# A helical minibinder against a bacterial inosose isomerase

A methionine on a loop of bacterial inosose isomerase distinguishes the site examined here, lying within reach of both helices of a 78-residue minibinder. Nothing is measured in the laboratory: all structures are computed, and each effect is judged from the modeled interface.

Target sequence: MAWIYCLNTSTIQPASLPDKIQIAAKAGYQAIELWFADIRNYQNTGGSLDDVVKMLQDAGLQVPSMIALHGWMDAHGDAYVRAMEECKELLALAAKLGCKRVVASPSMRLEAAPLDVDDTARRFSELLKIGREVGALPMMEFLGFSPKVSRVDQAWEIVKRTGDPEAAIVLDPFHLWRGGSSLNDVPDLTGERIGILHFNDVPAGVPREFAGDEVRVMPGDGHLPLKELIAEIKRRGYEGVISLELFNRTYWQQDPYEVARIGLEKMRAVVEG

Starting binder: NDQDDLSYSEKVISEQLESISKNIKKIKKLIKELKEVDDEDDDDKSPGGRERRIILRKIRKALAKILVAIQIIERLLR

Computed backbone of the complex, before any changes:
Amino acid sequence: MAWIYCLNTSTIQPASLPDKIQIAAKAGYQAIELWFADIRNYQNTGGSLDDVVKMLQDAGLQVPSMIALHGWMDAHGDAYVRAMEECKELLALAAKLGCKRVVASPSMRLEAAPLDVDDTARRFSELLKIGREVGALPMMEFLGFSPKVSRVDQAWEIVKRTGDPEAAIVLDPFHLWRGGSSLNDVPDLTGERIGILHFNDVPAGVPREFAGDEVRVMPGDGHLPLKELIAEIKRRGYEGVISLELFNRTYWQQDPYEVARIGLEKMRAVVEG
Amino acid sequence: NDQDDLSYSEKVISEQLESISKNIKKIKKLIKELKEVDDEDDDDKSPGGRERRIILRKIRKALAKILVAIQIIERLLR
């Protein structure tokens, strides 16, 4: 098995979609992780989805994941019907791009009640069924700042409760740290249940409770125990897609090719070095 | 129609903005309470020192809720 190095387009967010694709290929990434907004913004300029398929094929890039599905976890009634219809459309869009996995975001609503794992697993099972119909499956994400699903053990419990062997989670060291969880909280999580590893770091001294995505830095430039994380997921049987996902405004002011090139070097140094 | 069909994200953003407003009001009220304890020794054993620390902790909690709301809004606007 070998690592598949992937560029998440948020890392060079200001670039156009054609530039993001060309930069990822030129810098030496094997894969690109797209946001649905990349597609929508390109279409708003007059581009087509067929154009995107062709650019990806010409660049020789895999699309292992797209971000993200919303509303499935906490919408009700007619809003739930509309949210699930939108999720189906996004899953189908991903499938047309050759993308077989789509991030399912957790609830971001403020709620007093604790997570209802049975109801949430039922809803996620509906997403999995829809995904099979159209050719791309959801992956359960936890967000360290989410009021409802902030920890890896919460995401894993939802996935396990579905009883579906194709259900998987998104793993992200920033969200592990921000939400205060670790792989020790999920001793039975195996590598095949990890759909993608997002990769990033956090500078020492950032207060956890005030940290958003903007604080993320290149792997190795912070204090997160990334080498230990890599060793542990490899021991559990994961050696797959690793996607550089940053939202750093300083990097956004720099040459996007240089950001992507340096990012790949820093990921390799942590993972392989 | 379109106004009745505000996206899920737009509705959640509106809720987060209301949460921000509520927590700002709470902080303003807590600052008034802090002034009523004013000039107290920082000694944890004194009644005024303990009350001051409780009020400051409540302020920090309200601030953290504001920051969570902002992080949610930013995620949804991507």

That methionine is the target's M108. Each step below alters the binder and is compared with the reference, the best design so far, which is initially the starting binder.

## The two helices around target M108

The first step substitutes D to V at position 5, Y to R at position 8 and V to R at position 12. Binder D5 has no lasting contact. In helix 1, Y8 rests on target H70, G71, D74 and R109 and hydrogen-bonds to D74, while V12 lies against target M108 and R109. The model suggests that these substitutions greatly loosen binding, and it cannot place the binder reliably. Two new arginines beside target R109 may be repelled, although no single substitution can be blamed.

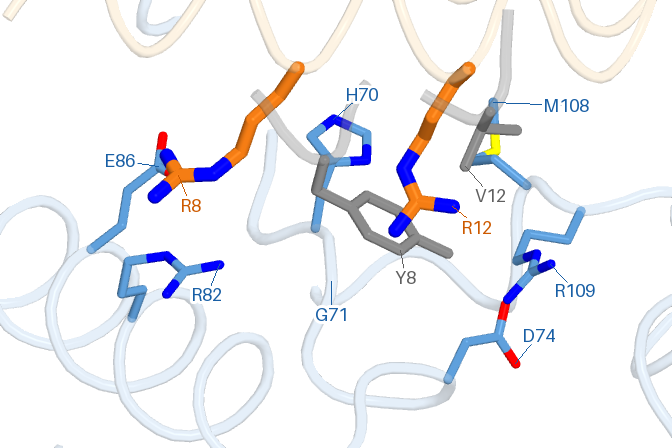
Y to R at position 8 and V to R at position 12 near target H70, D74, M108 and R109, with old side chains gray, new ones orange and target residues blue. Throughout, dashed lines are the polar contacts of just the one model drawn; the description keeps to bonds found in a majority of the models.

The next step combines Y to S at position 8, Q to R at position 71 and R to Q at position 75. Y8 covers the patch around target H70. In helix 2, Q71 meets target F145 and G212 and bonds to the A211 backbone; R75 lies on target M108 and L143, bonds to S105 and forms a salt bridge with E141. Predicted binding falls steeply, with no dependable placement. Removing an aromatic ring and a salt bridge together plausibly weakens the hold of both helices.

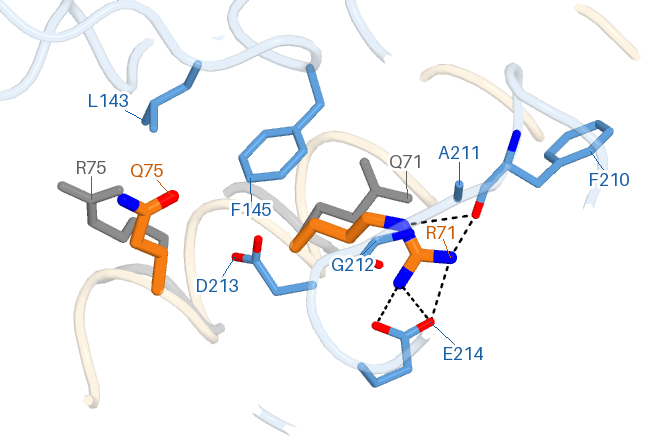
R to Q at position 75 and Q to R at position 71, with target L143, F145, G212 and D213.

R to K at position 75 alters only the residue that links target S105 and E141. This variant gives a loss in predicted affinity. Lysine keeps the E141 salt bridge and the contacts with M108 and L143, but not the hydrogen bond to S105. Charge alone therefore seems insufficient, perhaps because arginine's broad guanidinium group reaches more partners.

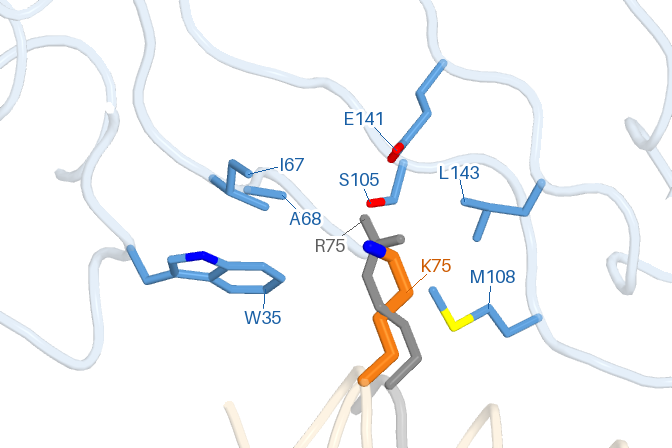
R to K at position 75, with target S105, M108, E141 and L143.

Next come E to S at position 15, R to Y at position 75 and L to Y at position 76. Binder E15 pairs with target R109, R75 with target E141, and L76 rests on target H70 and M108. The modeled complex indicates looser binding. Y75 meets target H70 and L143 and bonds to S105, and Y76 keeps leucine's partners, but S15 only grazes target L110. Both salt bridges disappear, as do binder Q71's contacts with target F145 and A211, and any of these losses could contribute.

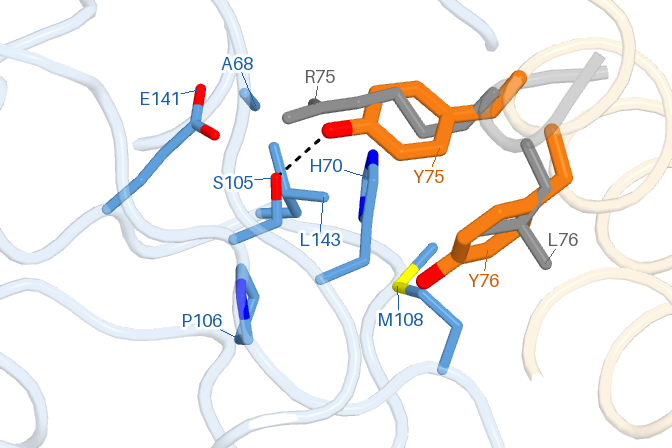
R to Y at position 75 and L to Y at position 76, with target H70, S105, M108 and E141.

L to N at position 76 is then tested alone, replacing the leucine against target H70 and M108. Binding is expected to go down. Asparagine leaves H70 and scarcely reaches M108, and new contacts between binder E15 and target L110 do not compensate. A small polar amide is probably a poor cover for methionine's nonpolar side chain.

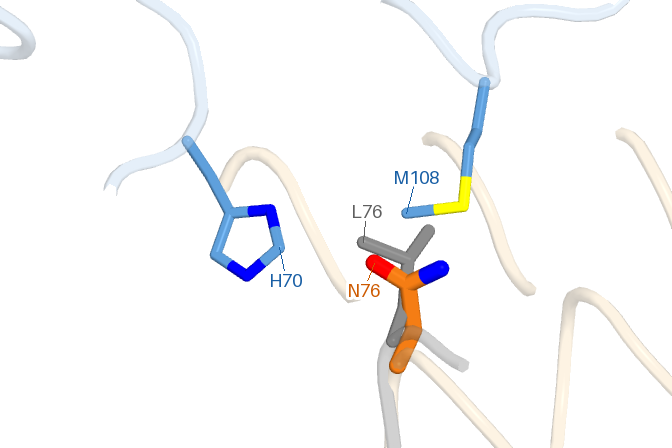
L to N at position 76, with target H70 and M108.

## The target loops from H70 to L110

Y to H at position 8 accompanies L to Q at position 76; both original residues touch target H70. The result is lower predicted affinity. H8 retains only target G71, losing the D74 hydrogen bond, and Q76 merely brushes H70 and M108. Contacts also shift along helix 2, where binder L67 leaves target F210. Thinner packing around H70 and M108 is a likely cause.

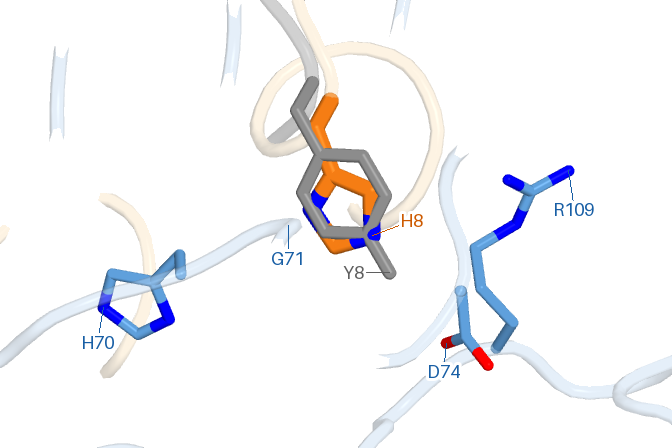
Y to H at position 8, with target H70, G71, D74 and R109.

Q to N at position 16 shortens a side chain that hydrogen-bonds to the backbone of target M108. The model suggests essentially unchanged binding, and the reference stays. N16 gives up that bond and settles against target L110, so the bond appears dispensable or offset by the new contact.

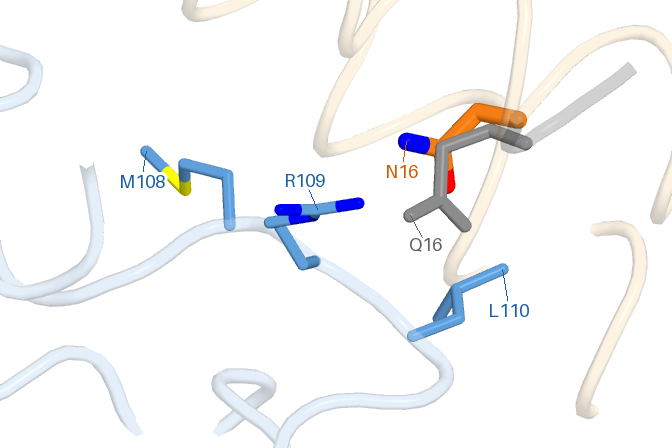
Q to N at position 16, with target M108, R109 and L110.

Y to F at position 8 removes the hydroxyl that can bond to target D74. With it comes R to Q at position 78, the binder's last residue, which lies on target W35 and F247 and forms a salt bridge with D213. Computed binding goes down. F8 keeps H70, G71 and R109 but loses D74, while Q78 keeps both aromatic partners but loses D213. Either missing polar interaction might be responsible.

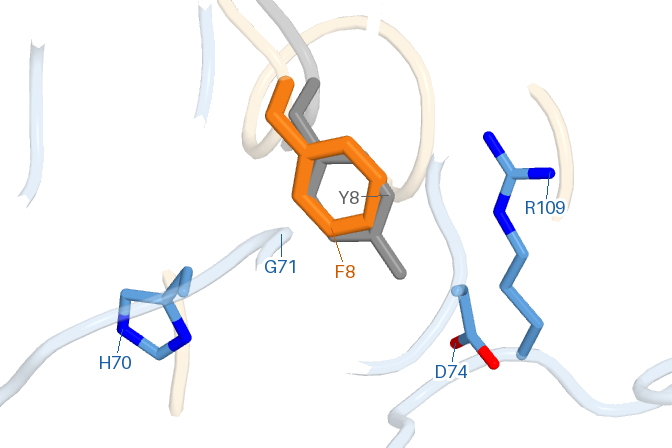
Y to F at position 8, with target H70, G71, D74 and R109.

## Helix 2 and the surface around target F145 and F210

The following step makes L to H at position 67, which rests on target F210, and R to M at position 78, which contacts target W35, D213 and F247. Predicted affinity rises, and this design becomes the reference. H67 stays on F210, bonds to its backbone and touches A211. M78 fits among target S10, Q13, W35 and F247, while binder R75 takes over the D213 salt bridge. Methionine's flexible, nonpolar chain may suit the aromatic pair, and histidine adds a polar link, but their contributions cannot be separated.

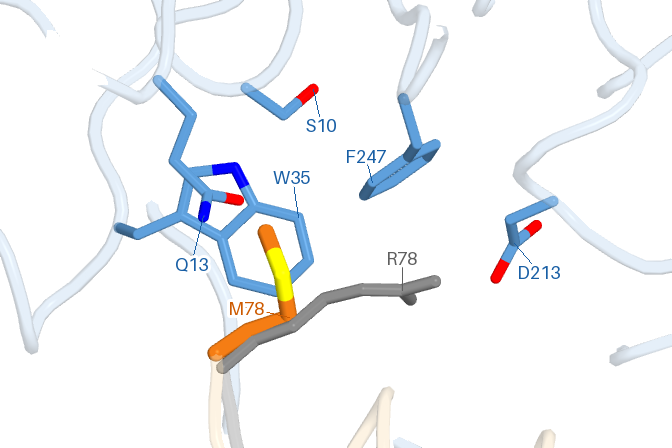
R to M at position 78, with target S10, Q13, W35, D213 and F247.

Q to A at position 71 truncates a residue that, in this reference, touches target F145 and G212 and bonds to E214 and the D213 backbone. The modeled complex points to tighter binding, and the alanine is carried forward. A71 touches only F145, while binder R75 gains target W35. Since the gain comes despite lost hydrogen bonds, a small side chain may let the helix seat more comfortably.

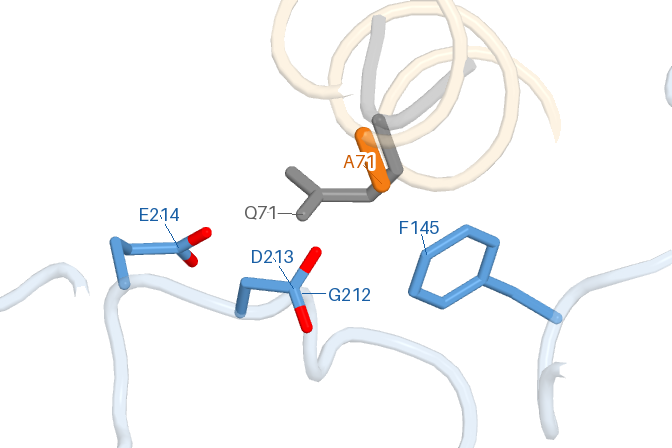
Q to A at position 71, with target F145, G212, D213 and E214.

Y to V at position 8, L to A at position 63 and E to D at position 74 follow together. Y8 lies on target H70, G71 and D74, and L63 on target F210; binder E74 pairs with target R249 but sits near the like-charged E214. Predicted binding drops sharply. A63 and the new aspartate keep their predecessors' partners, whereas V8 only skims target G71 and E86. The lost tyrosine is thus the likeliest cause, though it is not tested alone.

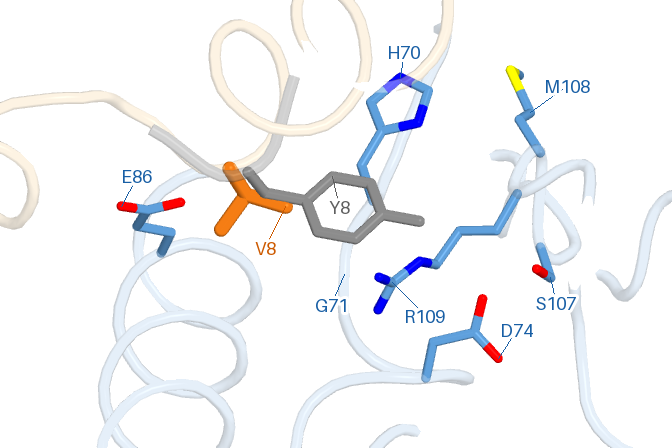
Y to V at position 8, with target H70, G71, D74 and E86.

Another step joins E to R at position 15, A to L at position 71 and E to A at position 74. The glutamates pair with target R109 and R249 respectively, and A71 touches target F145. The variant suffers a large predicted loss of affinity, and its position on the target is uncertain. R15 would face a like charge, L71 may crowd its site, and A74 cannot form a salt bridge.

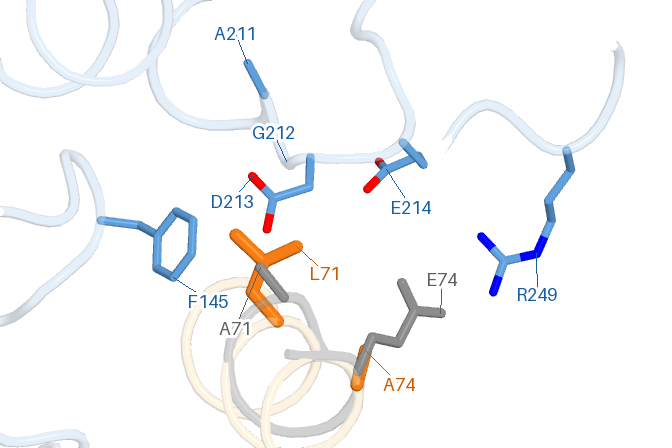
A to L at position 71 and E to A at position 74, with target F145, E214 and R249.

S to D at position 19, a residue just reaching target L110, is paired with R to Y at position 75. Here R75 lies on target W35 and M108, bonds to H175 and pairs with E141 and D213, close to the positive R216. Modeled binding is about unchanged, so the reference is retained. D19 rests on L110, while Y75 meets target W35, H70, S105, M108 and L143 and bonds to E141. Broad ring packing may compensate for the salt bridges here, unless D19 masks a cost. The earlier Y75 design had a different background and also altered positions 15 and 76.

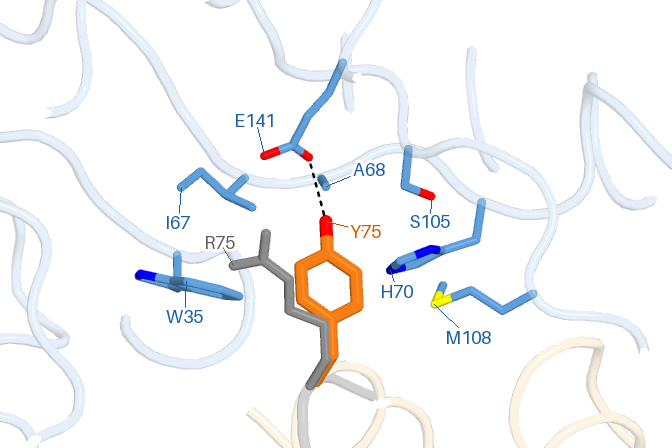
R to Y at position 75, with target W35, H70, S105, M108 and E141.

Three side chains are then enlarged: Q to Y at position 16, V to M at position 68 and I to W at position 72. Q16 contacts target L110 and the M108 backbone, V68 touches target F145, and I72 spans M108 and F145. Binding is predicted to fall substantially. All three keep their partners, and W72 adds target L143 and S146, but binder H67 leaves target F210 and A64 leaves target E209. The added bulk may displace helix 2 from that edge.

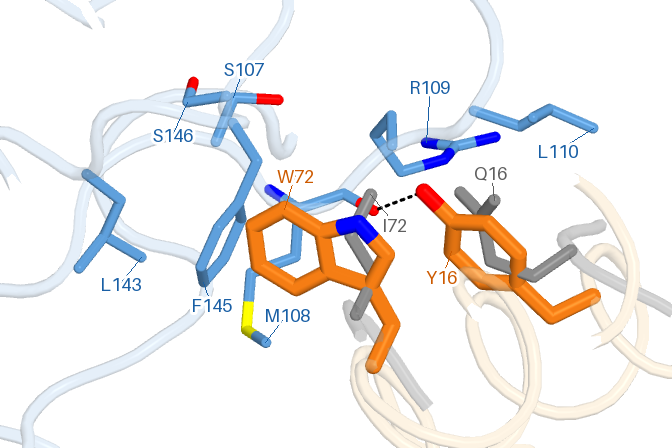
I to W at position 72 and Q to Y at position 16, with target M108, L110, L143 and F145.

R to L at position 60 and A to V at position 64 alter that same edge, where R60 grazes target F210 and A64 meets E209 and F210. Predicted affinity is level with the reference, which stands. Both new residues keep these contacts, although binder H67 loses its bond to the F210 backbone. The edge seems to tolerate these nonpolar side chains without rewarding them.

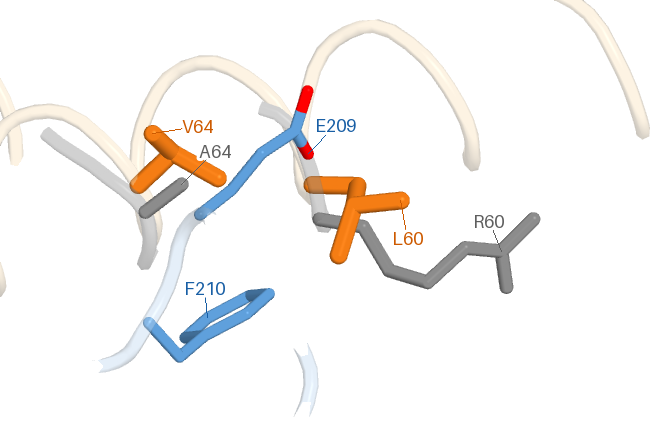
A to V at position 64 and R to L at position 60, with target E209 and F210.

## Helix 1 and the binder's C terminus

Y to K at position 8, Q to E at position 16 and M to N at position 78 are combined. Y8 bonds to target D74, Q16 bonds to the target's M108 backbone, and M78 rests among target S10, Q13, W35 and F247. The model suggests much looser binding and yields no trustworthy arrangement. Losing packing at two separate patches could explain this.

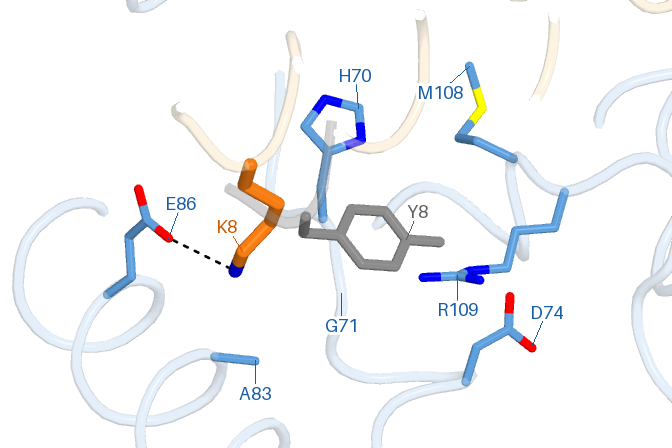
Y to K at position 8, with target H70, G71, D74 and R109.

S to K at position 9 comes with V to A at position 12 and E to N at position 74. S9 has no persistent partner, V12 touches target M108 and R109, and E74 sits near target E214 and R249. Predicted binding goes up, making this the reference. K9 reaches target H70, A12 keeps M108, and binder Y8 now touches M108 and bonds to its backbone. N74 only grazes E214 and R249, giving up repulsion and salt bridge alike. The smaller alanine may let helix 1 approach more closely, but the credit belongs to the combination.

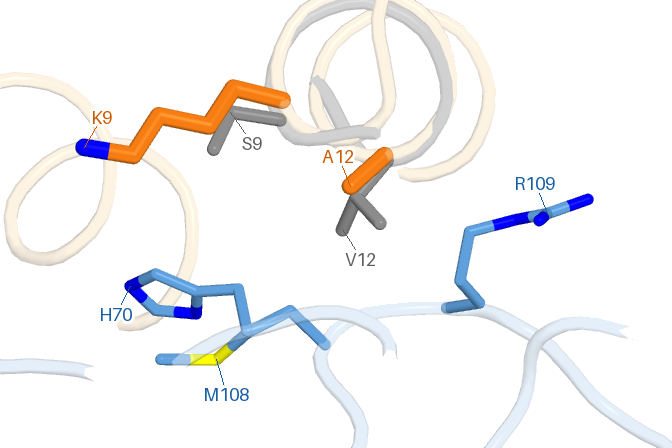
V to A at position 12 and S to K at position 9, with target H70, M108 and R109.

## The interface as a whole

This last reference is the best design overall, with a confidently modeled interface and far stronger predicted binding than the start. It carries the substituted residues K9, A12, H67, A71, N74 and M78.

Final binder: NDQDDLSYKEKAISEQLESISKNIKKIKKLIKELKEVDDEDDDDKSPGGRERRIILRKIRKALAKIHVAIAIINRLLM

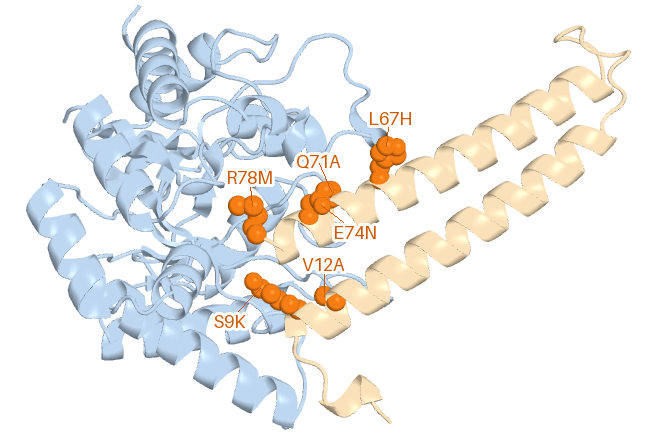
The final complex, with the target pale blue, the binder pale orange and side chains that differ from the start as orange spheres.

The predictions favor a binder that surrounds target M108 from both helices, using Y8, A12, I72 and L76. Tyrosine at position 8 offers a ring for target H70 and a hydroxyl for D74; every design replacing it fares worse, though always with other substitutions present. Position 76 favors leucine over a polar amide. Position 75 favors arginine over lysine beside target E141, with tyrosine a possible alternative, and glutamate at position 15 complements target R109.

Position 71 favors a small side chain against target F145. Supported only in combination are methionine at 78 against target W35 and F247, histidine at 67 against target F210, and lysine at 9 with alanine at 12 and neutral asparagine at 74. Positions 16, 60 and 64 tolerate modest changes. The predictions discourage new positive charges facing target R109, added bulk across binder positions 68 to 72, and the loss of packing around target H70 and M108.